# Designing a nanobody against a YcgL domain

A glutamine near the end of a helix stands out at this site, with two nanobody loops meeting around it. It belongs to the YcgL domain-containing protein NCTC12872_00483 from Gammaproteobacteria. All structures and binding effects here are computed, and none is measured.

Target: MICAIYRSSKKEGMYLYIEKKEDFSSLPEELLNSFGKPQFAMLFNLKGEKQLRIASNDEVLNTIKQQGFYLQVPPLPENLLNSLK

Starting nanobody: QVQLVESGGGLVQAGGSLRLSCAASGSVNSNGSMGWYRQAPGKQRELVAAIFQGRYLFYADSVKGRFTISRDNAKNTVYLQMNSLKPGDTAVYYCNLRQKEDGELEDYWGQGTQVTVSS

Modelled complex:
């Protein structure tokens, strides 16, 4: 599967992976509104030799097959966790 | 096939709390989405809170800080803890499960549970 990857215009570090370029119909309207205008980043082959850095290609593939999209969220805010020590 | 059974609605005074439950049964995908929508009379159904991918929590702006969604994976049950309720939260609340089956996107809905917040 080749997926299309989009950058969020509203939430820095958030990415959206979908199977068909420009087909956002699998997302609830409210989620898409919170994501903002999707900014196309690249096409990526989930069955190719290159691996995603943030998740396994198989995890992303299975999520798209089960949910219709994969949402990459930014990491936890390290500064808040460190300030509690 | 998936069935959703909701409970926990009712009448409560402003400032009060309610906890909604939704038990899912049948062929539930591990990476499907579960959440809560609501619909007030004369308004469109809106997403209130959801869990995507088993880990990303989404809240509508109108409920952030007051509502908490959680999931008990062992029971395939999602909860909506509703605190500091306002009359504007009055609606029928619907549990939703959305997943792909045989390449098609399927939505499953509960029967709805009425939440009424009196001033």
């Amino acid at each position: 599967m080749i997926c299309a990857i989009y950058r969020s215009s509203k939430k820095e570090g958030m990415y959206l992976y979908i199977e068909k370029k420009e087909d956002f119909s699998s997302l609830p309207e409210e989620l898409l509104n919170s994501f903002g205008k999707p900014q196309f980043a690249m096409l990526f082959n989930l069955k190719g030799e290159k691996q995603l850095r943030i998740a396994s290609n198989d995890e992303v593939l299975n999520t798209i097959k089960q949910q219709g999209f994969y949402l990459q969220v930014p990491p936890l805010p390290e500064n808040l966790l460190n300030s509690l020590k | 096939q998936v069935q959703l059974v909701e409970s926990g609605g009712g009448l409560v005074q402003a400032g009060g709390s309610l906890r909604l439950s939704c038990a899912a049964s049948g062929s539930v995908n591990s990476n499907g989405s579960m959440g809560w929508y609501r619909q007030a009379p004369g308004k469109q159904r809106e997403l209130v809170a959801a869990i995507f991918q088993g880990r990303y929590l989404f809240y509508a702006d109108s409920v952030k800080g007051r509502f908490t969604i959680s999931r008990d994976n062992a029971k395939n049950t999602v909860y909506l803890q509703m605190n500091s309720l306002k009359p504007g939260d009055t609606a029928v609340y619907y549990c939703n499960l959305r997943q792909k089956e045989d390449g098609e996107l399927e939505d499953y809905w509960g029967q709805g549970t009425q939440v009424t917040v009196s001033s």

Numbering is sequential along each chain, not by an antibody scheme. Mutations are always in the binder, and each candidate is built on and compared with the current lead, initially the starting nanobody.

## Candidate 1: Y56->N

Problem: In CDR2, Y56 hydrogen-bonds to target K11 and rests against M14, L71 and V73. What does a small amide do here?

Solution: The predicted effect is negative. N56 touches V73 and bonds to the L71 backbone but loses K11 and M14, suggesting that this patch prefers a larger side chain.

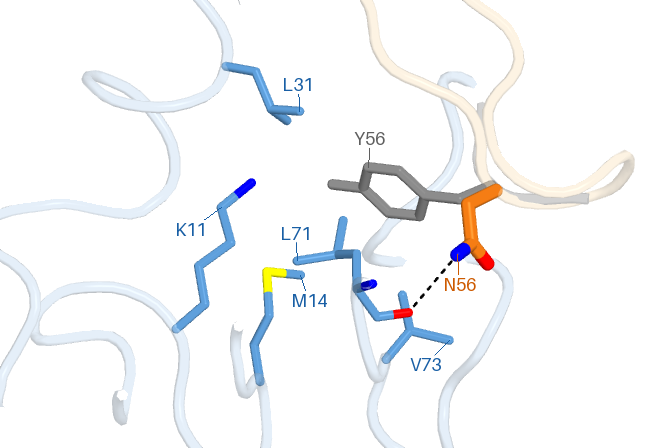
Y56->N near target K11, M14, L71 and V73, with the old side chain gray, the new one orange and target residues blue. The close-ups each come from a single predicted structure, whose polar contacts are dashed; only those that persist from model to model count as bonds in the text.

## Candidate 2: E104->R

Problem: E104 in CDR3 has no stable target contact. Does reversing its charge matter?

Solution: The mutation is predicted to be neutral, and the lead stays. R104 also makes no lasting contact, which probably explains the indifference.

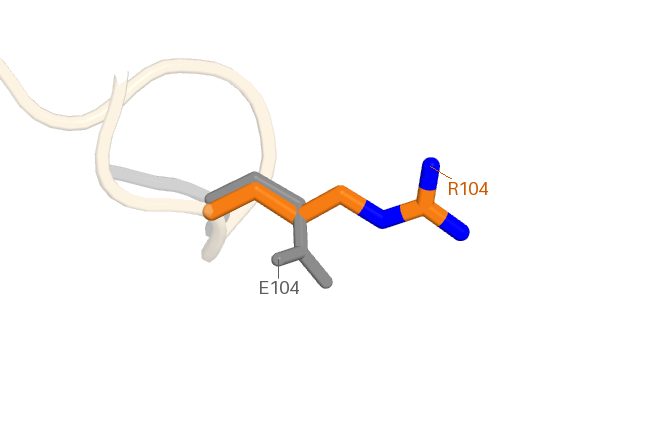
E104->R, with no target residue near enough to draw.

## Candidate 3: F52->W, Q53->W, F58->N

Problem: In CDR2, F52 contacts target P28, L31 and F69, Q53 hydrogen-bonds to Q67 and the L71 backbone, and F58 meets E30 and L31. What follows from replacing all three?

Solution: The candidate is predicted to bind far worse. Its placement is too uncertain to read contacts, though crowding by the tryptophans is plausible.

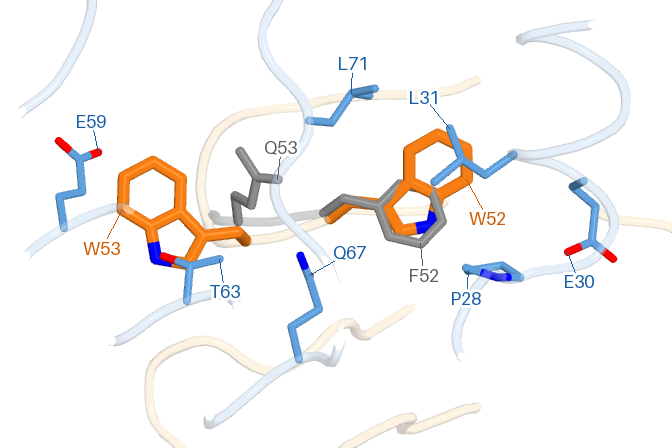
F52->W and Q53->W near target P28, L31, Q67 and L71.

## Candidate 4: R55->G

Problem: R55 in CDR2 forms a salt bridge with target E59 and a hydrogen bond to Y70. What happens without its side chain?

Solution: This is predicted to be beneficial and becomes the current lead. G55 has no stable contact, so contacts do not explain the gain; glycine may relax the loop's turn.

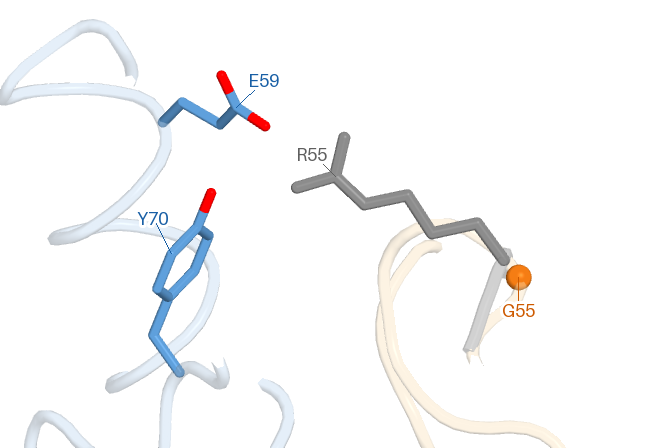
R55->G near target E59 and Y70.

## Candidate 5: F52->W, Y56->F, F58->Y

Problem: These binder rings cover target L31, F69, M14 and their neighbors. Are aromatics interchangeable here?

Solution: The predicted effect is strongly negative. W52 loses Q67 and F69, F56 cannot hydrogen-bond to K11, and Y58 loses L31. Ring shape may matter, but the mutations cannot be judged separately.

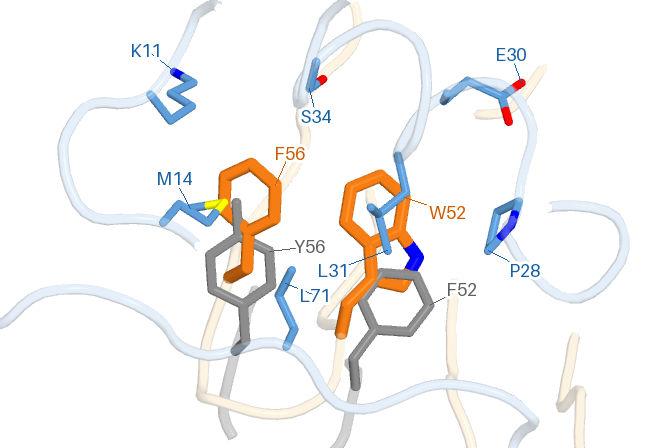
F52->W and Y56->F near target K11, M14, P28 and L31.

## Candidate 6: Q53->N, G103->D

Problem: Q53 lies against target T63, Y70 and L71 and bonds to Q67, while G103 in CDR3 has no regular partner. How do a shorter amide and an added acid fare?

Solution: Predicted to bind better, this pair becomes the current lead. N53 keeps the same contacts, D103 makes no steady ones, and binder F52 now reaches target L71. A snugger CDR2 is possible, but neither mutation is isolated.

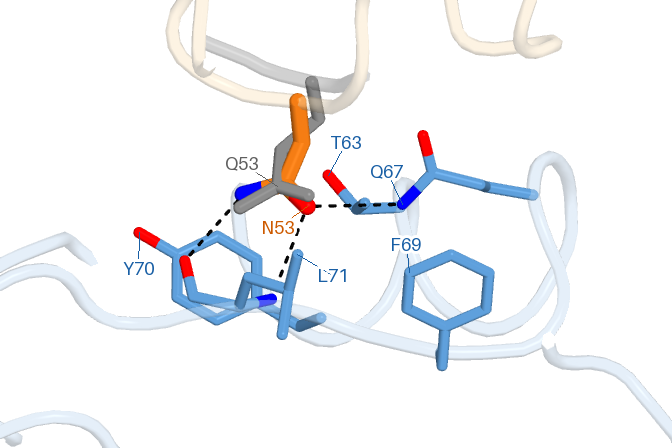
Q53->N near target T63, Q67, Y70 and L71.

## Candidate 7: N29->S, D102->Y, E104->R

Problem: N29 in CDR1 leans on target Q66, while D102 and E104 have no stable contacts. What does changing them together do?

Solution: It is expected to hurt. S29 still touches Q66 and the others remain unengaged, leaving the loss unexplained.

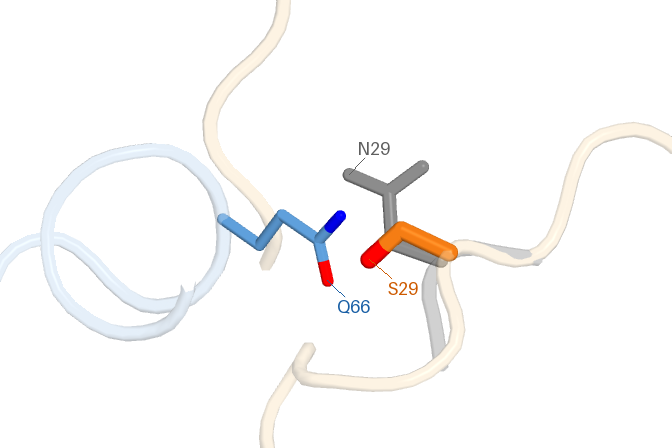
N29->S beside target Q66.

## Candidate 8: N53->I, K100->F, L105->H

Problem: N53 bonds to target Q67 and L71. In CDR3, K100 forms a salt bridge with E19, and L105 touches S26. How do these replacements compare?

Solution: The set is predicted to be strongly deleterious. I53 keeps only its backbone hydrogen bond, F100 loses the salt bridge, and H105 merely grazes S25. Lost polar pairing is a likely cause.

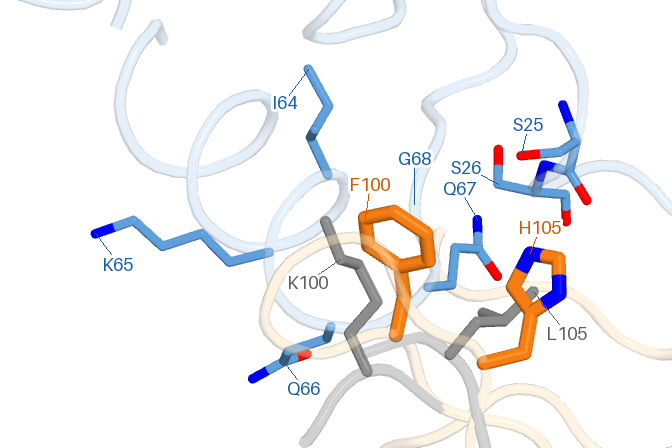
K100->F and L105->H near target S25, S26, Q66 and Q67.

## Candidate 9: N31->Y

Problem: N31 in CDR1 hydrogen-bonds to target Q66 through both backbone and side chain. What would a ring do?

Solution: Binding is predicted to be worse. Y31 adds packing on N62 and T63 but gives up the side-chain bond, and binder K100 loses target E19. The extra surface apparently does not compensate.

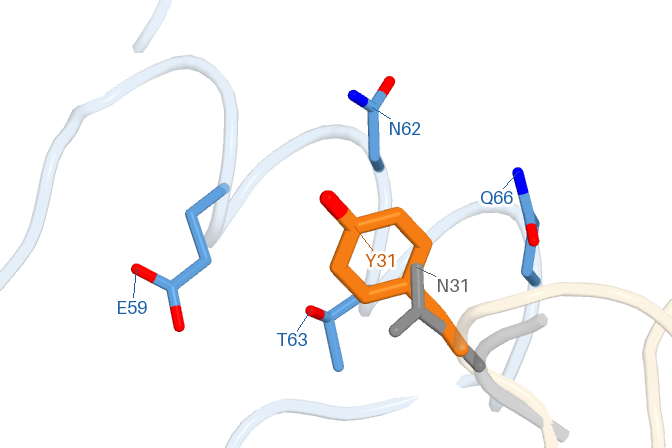
N31->Y near target N62, T63 and Q66.

## Candidate 10: V28->I, N29->S

Problem: In CDR1, V28 has no consistent contact and N29 touches target Q66. Do modest changes register?

Solution: The predicted effect is negative. I28 stays unengaged and S29 still meets Q66, so the contacts offer no reason.

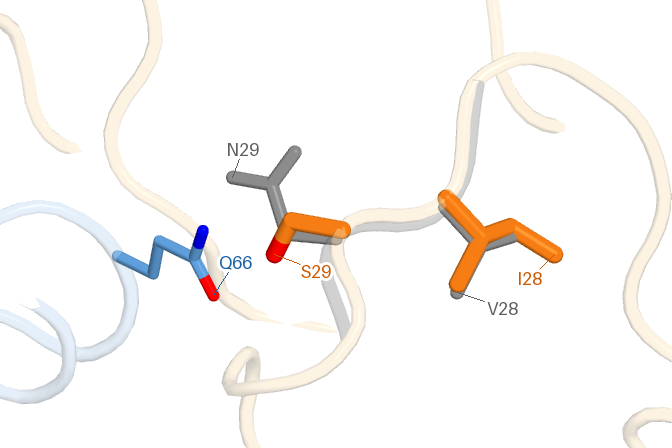
V28->I and N29->S near target Q66.

## Candidate 11: N29->S, D107->S

Problem: N29 rests on target Q66, and D107 in CDR3 has no steady partner. What if both become serine?

Solution: The pair is expected to hurt. S29 only brushes Q66 and S107 makes no stable contact. The recurring N29->S is a suspect, but is never tested alone.

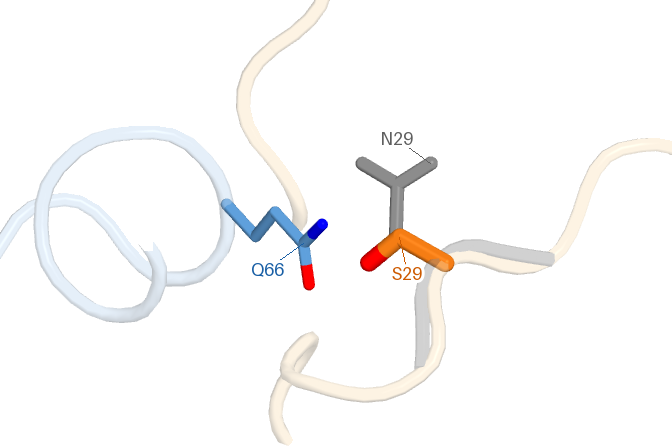
N29->S beside target Q66.

## Candidate 12: Y56->F, Q99->R

Problem: Y56 covers target M14, L71 and V73, while Q99 in CDR3 skims Q66. What comes of removing a hydroxyl and adding a charge?

Solution: The candidate is predicted to bind much worse. F56 loses M14, R99 still only skims Q66, and CDR1 loses contacts with Q66. Either mutation could be shifting the binder.

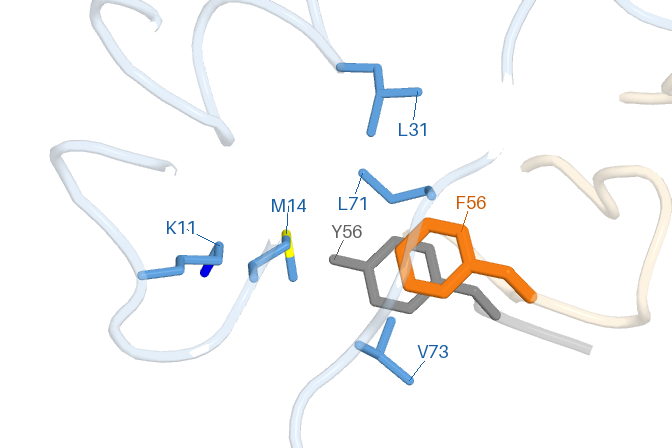
Y56->F near target K11, M14, L71 and V73.

## Candidate 13: N29->D, F52->H, N53->S

Problem: N29 touches target Q66, F52 covers the patch around L31 and F69, and N53 bonds to Q67 and L71. How does this polar trio perform?

Solution: The predicted effect is strongly negative. No reliable pose emerges, perhaps because histidine and serine fill the central site poorly.

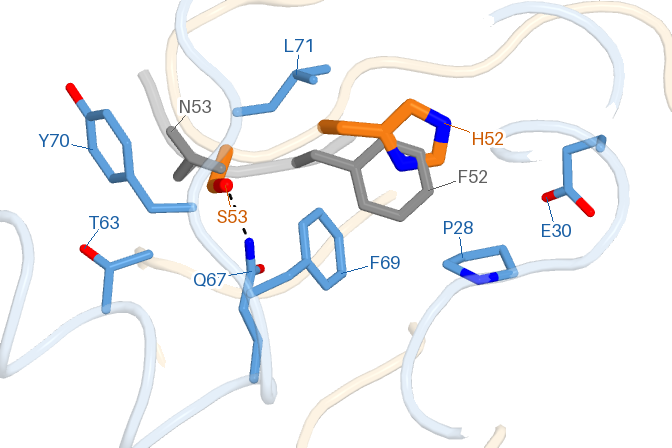
F52->H and N53->S near target P28, Q67, F69 and L71.

## Candidate 14: N31->L, G32->A, S33->P

Problem: In CDR1, N31 bonds to target Q66, G32 grazes it, and S33 touches Q67. What does a stiffer, less polar stretch do?

Solution: It is expected to hurt greatly. L31 lacks the side-chain bond, A32 loses contact, and P33 still meets Q67. Binder S30 also loses its bond to Q66, hinting at a reshaped loop.

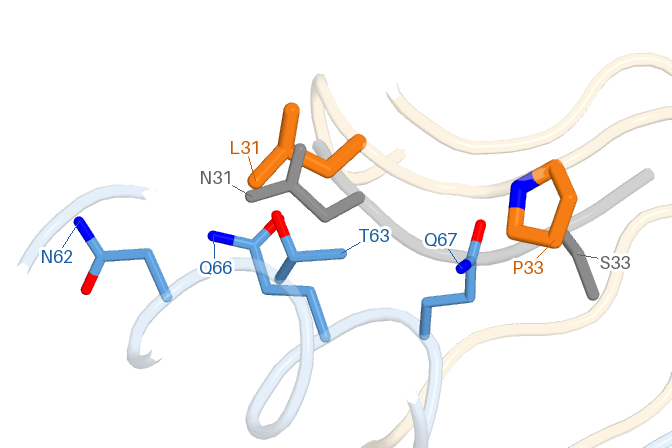
N31->L and S33->P near target N62, Q66 and Q67.

## Candidate 15: F58->W, E104->R, E106->Y

Problem: F58 lies against target E30 and L31, while E104 and E106 lack stable contacts. What do a larger ring and fewer acids bring?

Solution: The predicted effect is positive, making this the current lead. W58 keeps those contacts and adds packing and a hydrogen bond with S34, while R104 and Y106 stay unengaged. The indole is a plausible contributor, though not isolated.

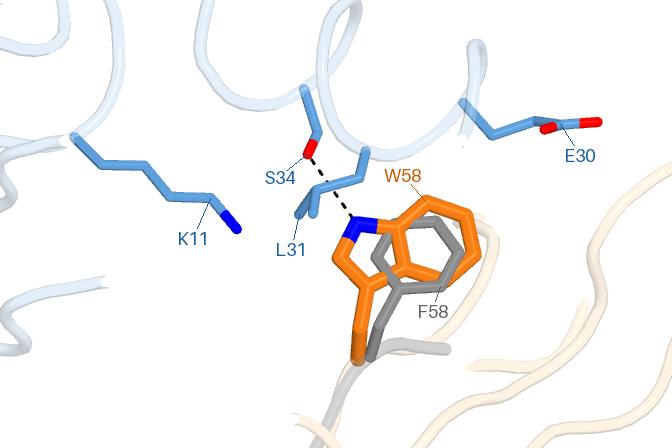
F58->W near target E30, L31 and S34.

## Candidate 16: N29->Y, N31->L, W58->F

Problem: N29 and N31 engage target Q66, and W58 bonds to S34. How do more hydrophobic CDR1 residues and a smaller ring compare?

Solution: The combination is predicted to be deleterious. Y29 still touches Q66, but binder L31 loses the side-chain bond to it and F58 loses S34. Both losses may contribute.

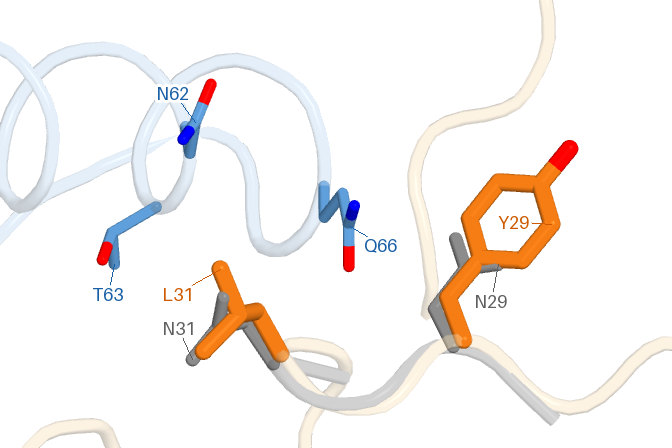
N29->Y and N31->L near target N62, T63 and Q66.

## What this target wants

Candidate 15 is the overall best and is predicted to bind far better than the start. It carries Q53->N, R55->G, F58->W, G103->D, E104->R and E106->Y.

Final nanobody: QVQLVESGGGLVQAGGSLRLSCAASGSVNSNGSMGWYRQAPGKQRELVAAIFNGGYLWYADSVKGRFTISRDNAKNTVYLQMNSLKPGDTAVYYCNLRQKEDDRLYDYWGQGTQVTVSS

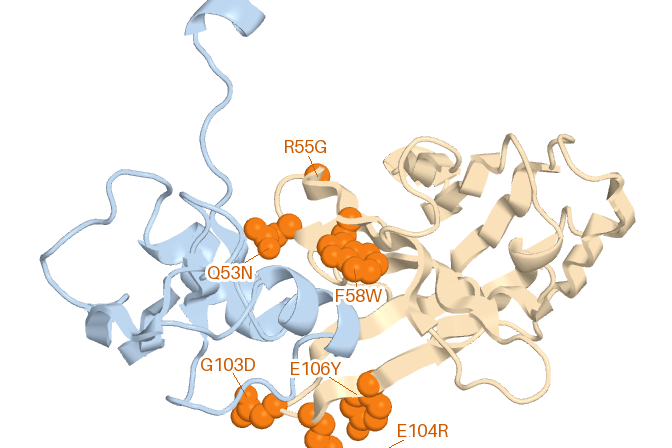
The final complex, with the target pale blue, the binder pale orange and side chains that differ from the start as orange spheres.

The predictions favor small polar side chains around target Q66 and Q67: binder N29, S30, N31 and N53. They favor aromatics on the neighboring hydrophobic surface, with F52 on target P28, L31 and F69, Y56 on M14, L71 and V73, and W58 reaching S34. The best design also keeps framework L47 against target P28 and E30, and a positive K100 beside E19. Glycine is favored over arginine at binder position 55, despite the lost salt bridge.

The predictions argue against shrinking Y56 to asparagine or trading N31's amide for bulk. Candidates that replace N29, F52 or K100 also fare worse, although that evidence comes only from combined mutations.